Single-residue edits to a minibinder against a putative pre-16S rRNA nuclease

The target is a putative pre-16S rRNA nuclease from Actinomycetes.

Target sequence: MNKGRKLGLDFGSTRIGVAICDPDGILATPFSTLPSGPGLLDEISSICKSEEIVAIVVGLPRSLSGEISHAANLVNDFKAQLTAHLPDLPILTFDERFTTTLANQALRASGRSAKEGRAVIDQIAAVNILQSYLDANG

Starting binder sequence: SDERIRIVERGVERFKRMLRDFVVDVARDEDSDEAERAAAVEIERANVEQVEREAAKFLAAVEEEERQ

In silico complex, binder last:
Amino acid sequence: MNKGRKLGLDFGSTRIGVAICDPDGILATPFSTLPSGPGLLDEISSICKSEEIVAIVVGLPRSLSGEISHAANLVNDFKAQLTAHLPDLPILTFDERFTTTLANQALRASGRSAKEGRAVIDQIAAVNILQSYLDANG
Amino acid sequence: SDERIRIVERGVERFKRMLRDFVVDVARDEDSDEAERAAAVEIERANVEQVEREAAKFLAAVEEEERQ
């Protein structure tokens, strides 16, 4: 499925970064940041309907040891919830590349507390996830 | 095809604006240090370069489609 708009999600326990692509499935850009609380699945469903989304791509954090990490387990649980909520929509995972993230890691590690800065970093991470998927599958 | 081009152009402009605002916000934060400011600038540079490259691929794909 190469054509059609897709969502990219950077899942976190507090916030979800959201990216979207063009109808040709070529360019990922930021869409929004969503809180991970109650109503998240309904909000994602609403976005998928209004933007005519054909697939969701969720980033899957890589473990250096090759074992399933706690973060990867949380993503797999989230994917299962999305699949149950949106049974007709493909929900895919894409292994995150760690090399795009040195600047993001530095900002996250610094303890920067500004709410807008964290939302921007989450959306950039979602763009990187979706763009990497589009590049690999385009 | 005009609608697809508009969607991509608006997305690119929104992304570049978000990146620029982010760099400015970090620079104005009295708690930020030089490493944080440098990281924000590098995030902007890398992501602008990437989005411009992908926008060029999009335009090439539209041109190829129109040649048929």
């Amino acid at each position: 499925m190469n054509k059609g708009r897709k969502l990219g999600l950077d899942f976190g326990s507090t916030r979800i970064g959201v990216a979207i692509c063009d109808p040709d499935g070529i360019l990922a850009t930021p869409f929004s940041t969503l809180p991970s609380g109650p109503g998240l699945l309904d909000e994602i469903s609403s976005i998928c309907k209004s933007e005519e989304i054909v697939a969701i791509v969720v980033g899957l954090p890589r473990s250096l040891s090759g074992e399933i990490s706690h973060a990867a387990n949380l993503v797999n649980d989230f994917k299962a919830q999305l699949t149950a909520h949106l049974p007709d929509l493909p929900i895919l995972t894409f292994d995150e590349r760690f090399t795009t993230t040195l600047a993001n890691q530095a900002l996250r590690a610094s303890g920067r507390s500004a709410k807008e800065g964290r939302a921007v970093i989450d959306q950039i991470a979602a763009v990187n996830i979706l763009q990497s998927y589009l590049d690999a599958n385009g | 095809s005009d609608e697809r081009i508009r969607i991509v152009e608006r997305g690119v402009e929104r992304f570049k604006r978000m990146l620029r605002d982010f760099v400015v916000d970090v620079a104005r934060d009295e708690d930020s240090d030089e490493a944080e400011r440098a990281a924000a600038v590098e995030i902007e540079r890398a992501n602008v370069e990437q989005v411009e490259r992908e926008a060029a691929k999009f335009l090439a794909a539209v041109e190829e489609e129109e040649r048929q």

All structures and changes in binding described here are computed predictions, not measurements.

Design 1. The edit M18F, in the binder's first helix, greatly increases predicted affinity. Met18 lies against the target's Pro30, Val120 and Gln123, and phenylalanine keeps these partners while also reaching Ile124. The broad, rigid ring probably fills this largely nonpolar patch better than a flexible methionine, and the gain comes even though binder Ile43 loses touch with target Asn104. This becomes the working design.

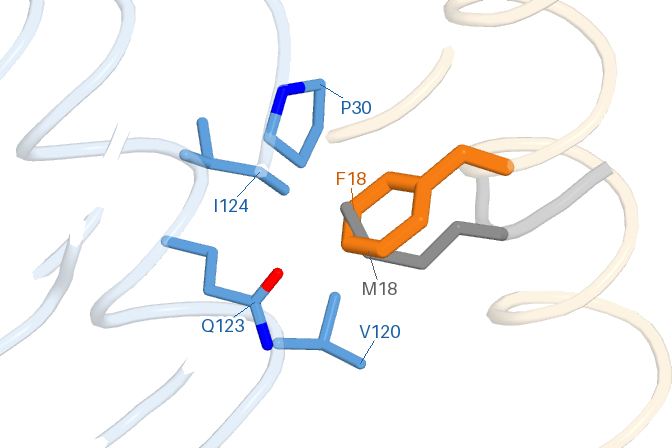
M18F beside target Pro30, Val120, Gln123 and Ile124, with the old side chain in gray, the new one in orange and target residues in blue. Here and below, any dashes link polar atoms that lie close in one sampled model; only those that persist from model to model count as bonds in the text.

Design 2. In the second helix, E36R is predicted to be strongly deleterious. Glu36 rests against target Ser110 and Arg112 and forms a hydrogen bond to the latter's backbone. Arginine makes the same kinds of contact with Arg112 but gives up Ser110. It also brings a positive charge next to a positive target residue, a likely source of repulsion. The working design keeps Glu36.

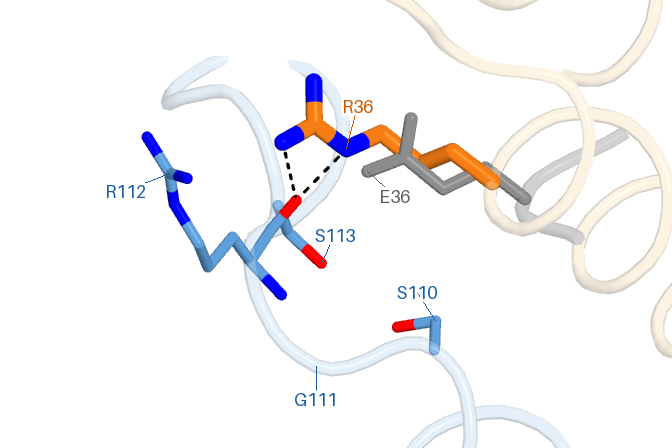
E36R beside target Ser110, Gly111, Arg112 and Ser113.

Design 3. With F18S, the design is expected to be a much weaker binder. Small, polar serine holds none of the ring's contacts with target Pro30, Val120, Gln123 and Ile124. New salt bridges form in the binder's loop, from Asp29 to target Lys115 and Arg118 and from Asp31 to target Lys115, but they apparently cannot replace the lost nonpolar packing. Phe18 stays.

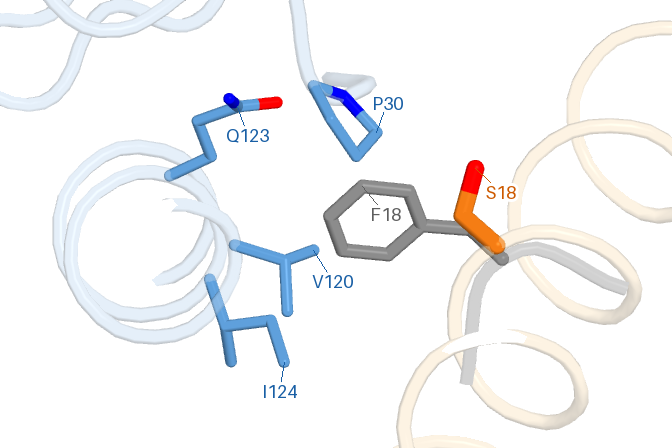
F18S with target Pro30, Val120, Gln123 and Ile124.

Design 4. Predicted affinity falls sharply with F15L, about a helical turn from binder Phe18. Phe15 spans the target's Pro30, on a strand, and Val127, on a helix, whereas leucine reaches only Pro30. The salt bridge from binder Lys57 to target Asp135 also disappears. Hydrophobicity alone seems insufficient where a side chain must bridge two structural elements, and the edit is dropped.

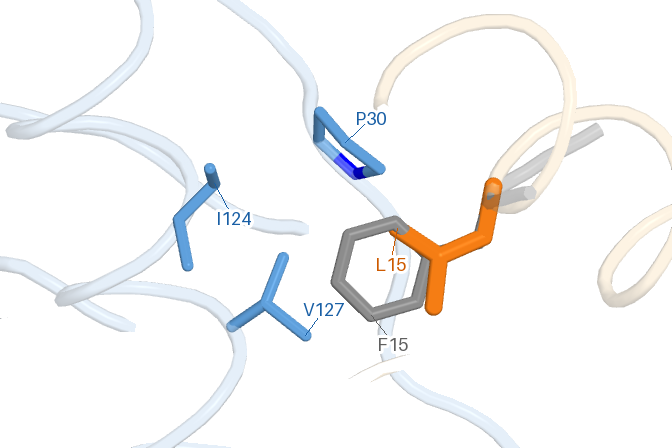
F15L with target Pro30, Ile124 and Val127.

Design 5. The design carrying F58L, late in the second helix, is far inferior to the working design by the score. Both side chains touch Ile26 in a target loop. With leucine, however, binder Val8 no longer meets that isoleucine, and binder Lys57 loses its salt bridge to target Asp135. The larger ring may support the packing of its neighbors as well as its own. Phe58 is retained.

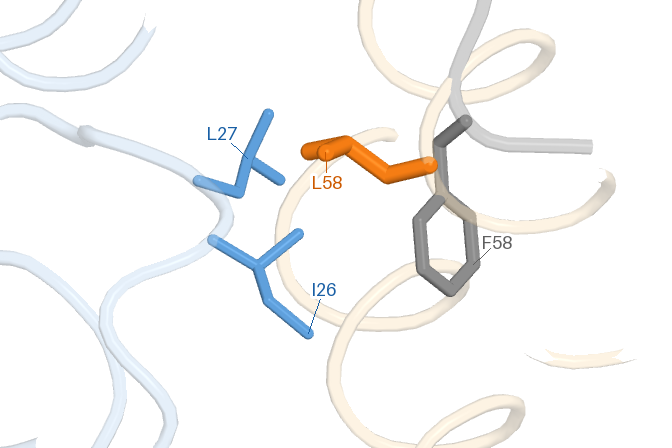
F58L next to target Ile26 and Leu27.

Design 6. Midway along the second helix, N47L produces a large decrease in predicted affinity. Asn47 only grazes target Ile124 and Asn128. Leucine packs against target Ala103 and Ile124, but the binder shifts on the target. Among other changes, binder Arg4 gains a salt bridge to target Asp24, while binder Val8 and Lys57 part from target Ile26 and Asp135, respectively. The added local packing appears to cost the overall fit, and the edit is not kept.

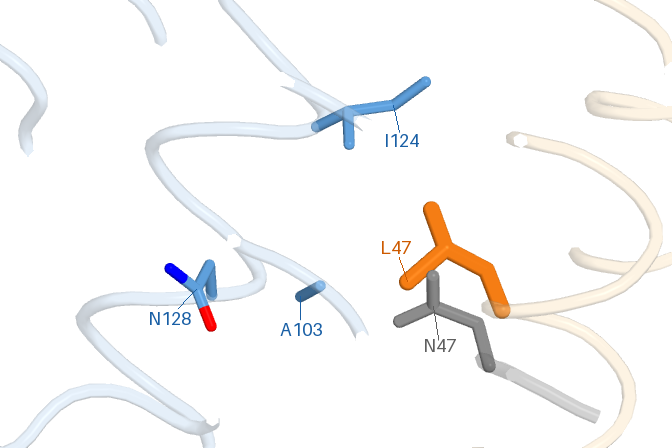
N47L among target Ala103, Ile124 and Asn128.

Design 7. At the same position, N47G is predicted to be deleterious. Glycine has no lasting contact with the target, and binder Ile43, a turn away, loses its packing against target Leu107. Since the asparagine makes so little direct contact, the cost may lie in glycine's tendency to loosen a helix. Asn47 remains in the working design.

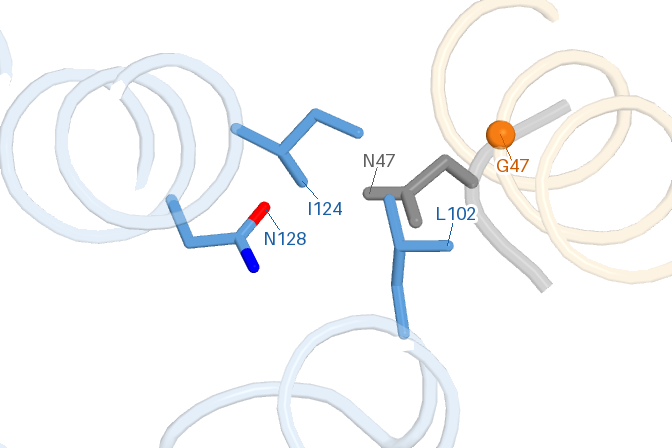
N47G among target Leu102, Ile124 and Asn128.

Design 8. The edit F18L is expected to give a far weaker binder. Leucine preserves the contacts with target Pro30 and Val120 but falls short of Gln123 and Ile124. Contacts gained near the binder's amino terminus, including a salt bridge from Arg4 to target Asp24, do not compensate. As the comparison with methionine suggests, this patch seems to call for the breadth of a ring, and Phe18 is kept.

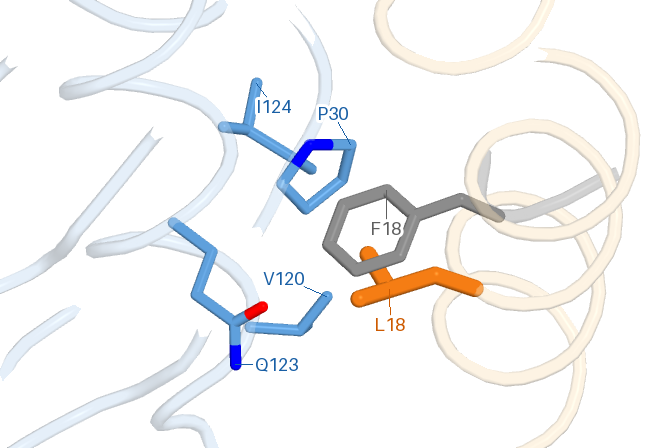
F18L against target Pro30, Val120, Gln123 and Ile124.

Design 9. With F58M, predicted affinity decreases steeply. Methionine still touches target Ile26, but the losses seen with leucine recur: binder Val8 leaves that residue, and binder Lys57 separates from target Asp135. The similar result from branched and unbranched nonpolar side chains points to the size or flat shape of phenylalanine as the useful feature. The working design is unchanged.

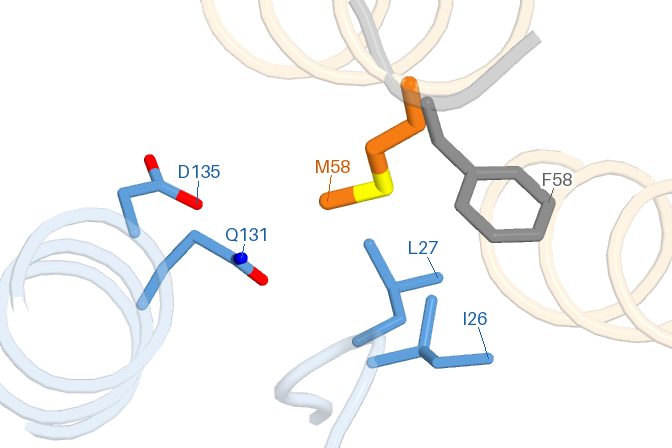
F58M with target Ile26, Leu27, Gln131 and Asp135.

Design 10. By the score, F58Y is inferior to the working design. Tyrosine keeps the packing against target Ile26 and adds a hydrogen bond to target Asp24, while binder Ile43 regains target Asn104. These contacts do not explain the decline, although the hydroxyl may pay more to shed water than it recovers by bonding. The penalty is smaller than with leucine or methionine, consistent with a preference for a ring, but Phe58 stays.

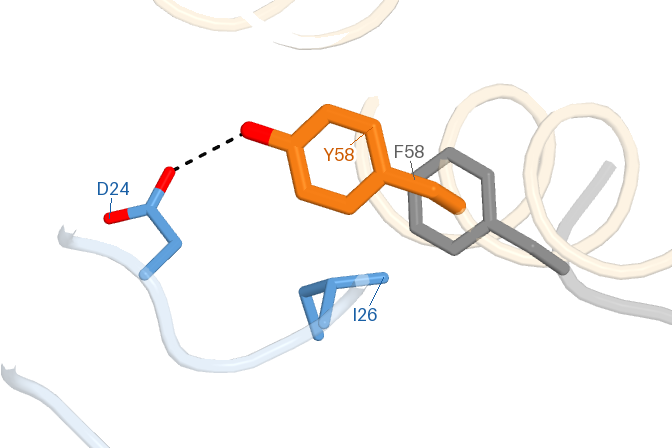
F58Y next to target Asp24 and Ile26.

Design 11. The edit E36D is predicted to be beneficial. Shorter by one methylene group, aspartate gives up glutamate's packing against target Ser110 and Arg112 and its backbone hydrogen bond, and merely brushes those residues and Leu107. The contacts alone therefore do not account for the gain. Taken with E36R, it suggests that negative charge suits the surroundings of target Arg112, perhaps more so on a side chain with less flexibility to lose. Asp36 joins Phe18 in the working design.

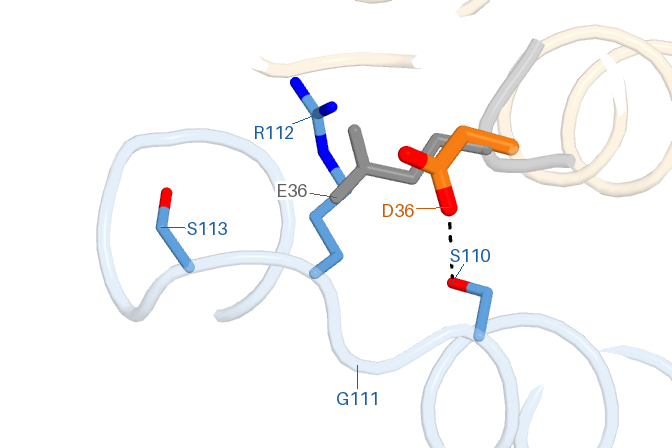
E36D beside target Ser110, Gly111, Arg112 and Ser113.

Design 12. Predicted affinity decreases with Q50R, in the second helix. Gln50 makes only glancing contact with target Asp135, whereas arginine forms hydrogen bonds to target Asn128 and Ser132 and lies against Gln131. Meanwhile, binder Lys57 loses its salt bridge to target Asp135. The new bonds may not repay that loss and the cost of confining a long, charged side chain. The edit is set aside.

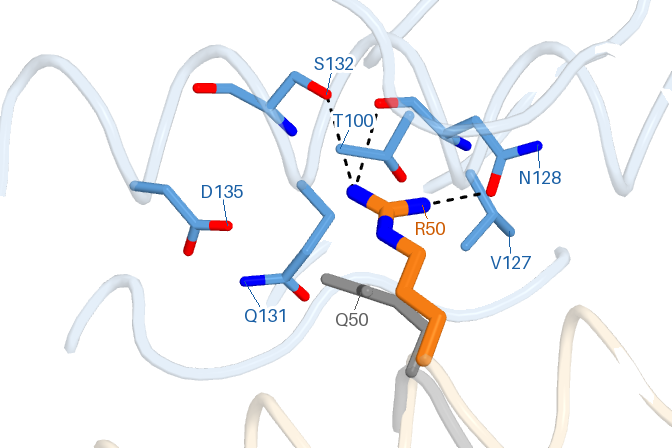
Q50R with target Thr100, Val127, Asn128, Gln131, Ser132 and Asp135.

Design 13. A weaker binder is expected from F18W. Tryptophan covers the same target residues as phenylalanine, namely Pro30, Val120, Gln123 and Ile124. Nearby, though, binder Leu19 loses target Ile124 and binder Phe22 loses target Ile121. The double ring probably holds its neighbors away from the surface, which implies an upper limit on useful size. The working design retains Phe18.

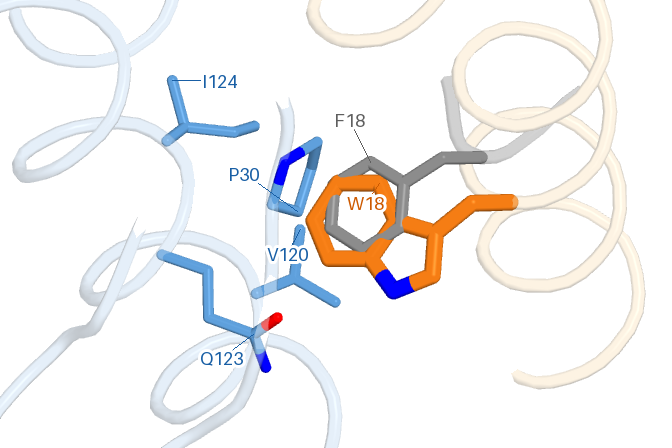
F18W against target Pro30, Val120, Gln123 and Ile124.

Design 14. Early in the second helix, A39L is predicted to be highly deleterious. Alanine and leucine both pack against target Leu107, and no contact changes elsewhere to explain the result. One possibility is that the two helices approach so closely here that a methyl group fits comfortably and a larger, branched group does not. Ala39 is kept.

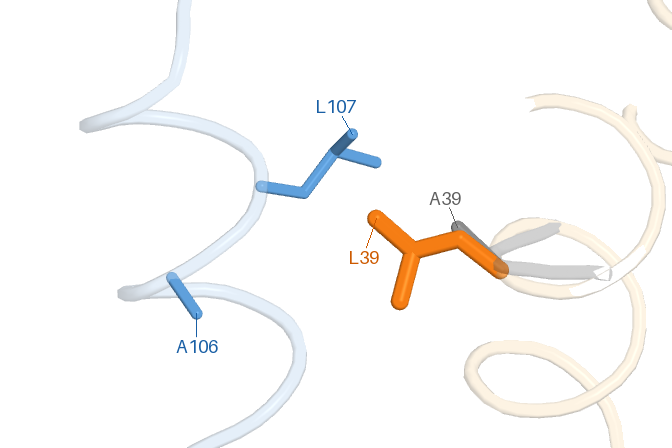
A39L next to target Ala106 and Leu107.

Design 15. The edit E54V, also in the second helix, increases predicted affinity. Glu54 forms a hydrogen bond to target Gln131 but sits close to the like charge of target Asp135. Valine still touches Gln131 and adds packing against the target's Ile26 and Leu27. Nonpolar contact and relief of repulsion plausibly outweigh the loss of both the hydrogen bond and the salt bridge from binder Lys57 to target Asp135. Val54 is carried forward with Phe18 and Asp36.

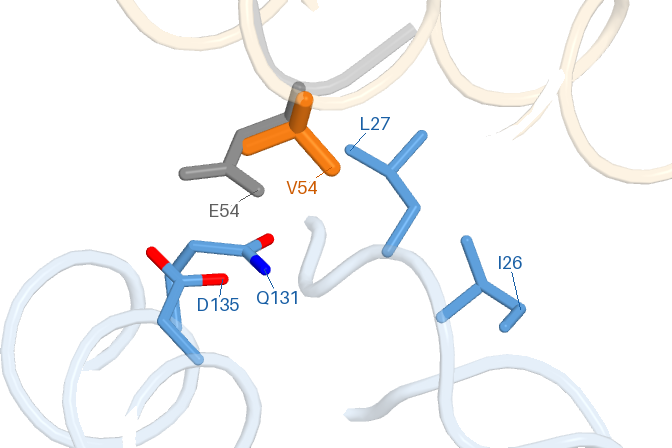
E54V among target Ile26, Leu27, Gln131 and Asp135.

Design 16. With V54Y, the design is greatly inferior by the score. Tyrosine lies along target Gln131 and Asp135 and abandons valine's contacts with Ile26 and Leu27. Binder Gln50 gains a hydrogen bond to target Asn128, while binder Glu42 loses target Ala103. The ring seems too large for the nonpolar niche that valine occupies, and Val54 stays.

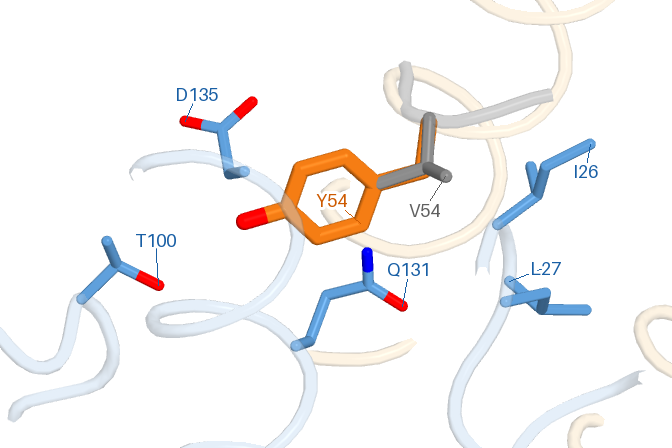
V54Y among target Ile26, Leu27, Thr100, Gln131 and Asp135.

Design 17. The edit Q50R, now made in the presence of Val54, is predicted to be neutral. Arginine trades glutamine's hydrogen bond to target Thr100 for hydrogen bonds to target Asn128 and Ser132, packing against Gln131 and a salt bridge to Asp135. In design 12 the same edit lacks that bridge and costs binder Lys57 its own, which may explain the milder result here. An edit's effect can thus depend on a neighbor one turn away. The working design keeps Gln50.

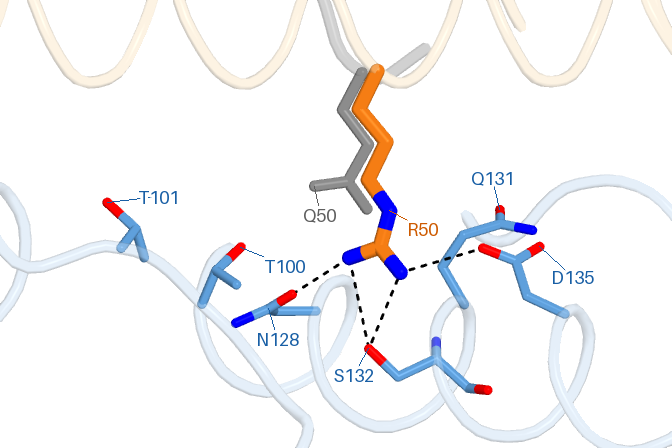
Q50R with target Thr100, Thr101, Asn128, Gln131, Ser132 and Asp135.

The best overall is design 15, which combines M18F, E36D and E54V. Its interface is modelled with confidence, and it is expected to be a much stronger binder than the starting design.

Final binder sequence: SDERIRIVERGVERFKRFLRDFVVDVARDEDSDEADRAAAVEIERANVEQVERVAAKFLAAVEEEERQ

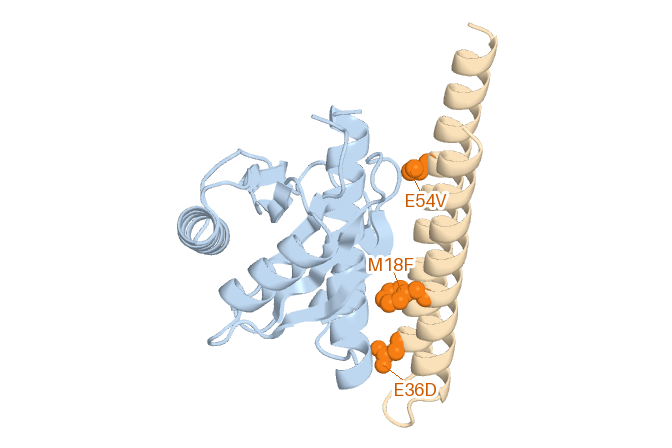
The whole final complex, with the target in pale blue, the binder in pale orange and the side chains that differ from the start as orange spheres.

The predictions favor a binder that covers the target's nonpolar patches with side chains of closely matched size. On the binder's first helix, Phe15 and Phe18, supported by Leu19 and Phe22, cover target Pro30 and the helical face from Val120 to Val127. Leucine appears too small at positions 15 and 18, and at 18 phenylalanine is also preferred to serine, methionine and the bulkier tryptophan. Against the target's Ile26 and Leu27, the favored arrangement is a compact valine at binder position 54, flanked by Val51 and by a phenylalanine at 58.

Elsewhere on the binder, the predictions favor a small alanine at 39 facing target Leu107, asparagine over leucine or glycine at 47, and a short acidic residue at 36. They argue against positive charge at 36, near target Arg112, and against glutamate or tyrosine at 54, near target Asp135. Added hydrogen bonds at binder positions 50 and 58 bring no predicted gain, so a new polar contact is best judged by its effect on the whole interface.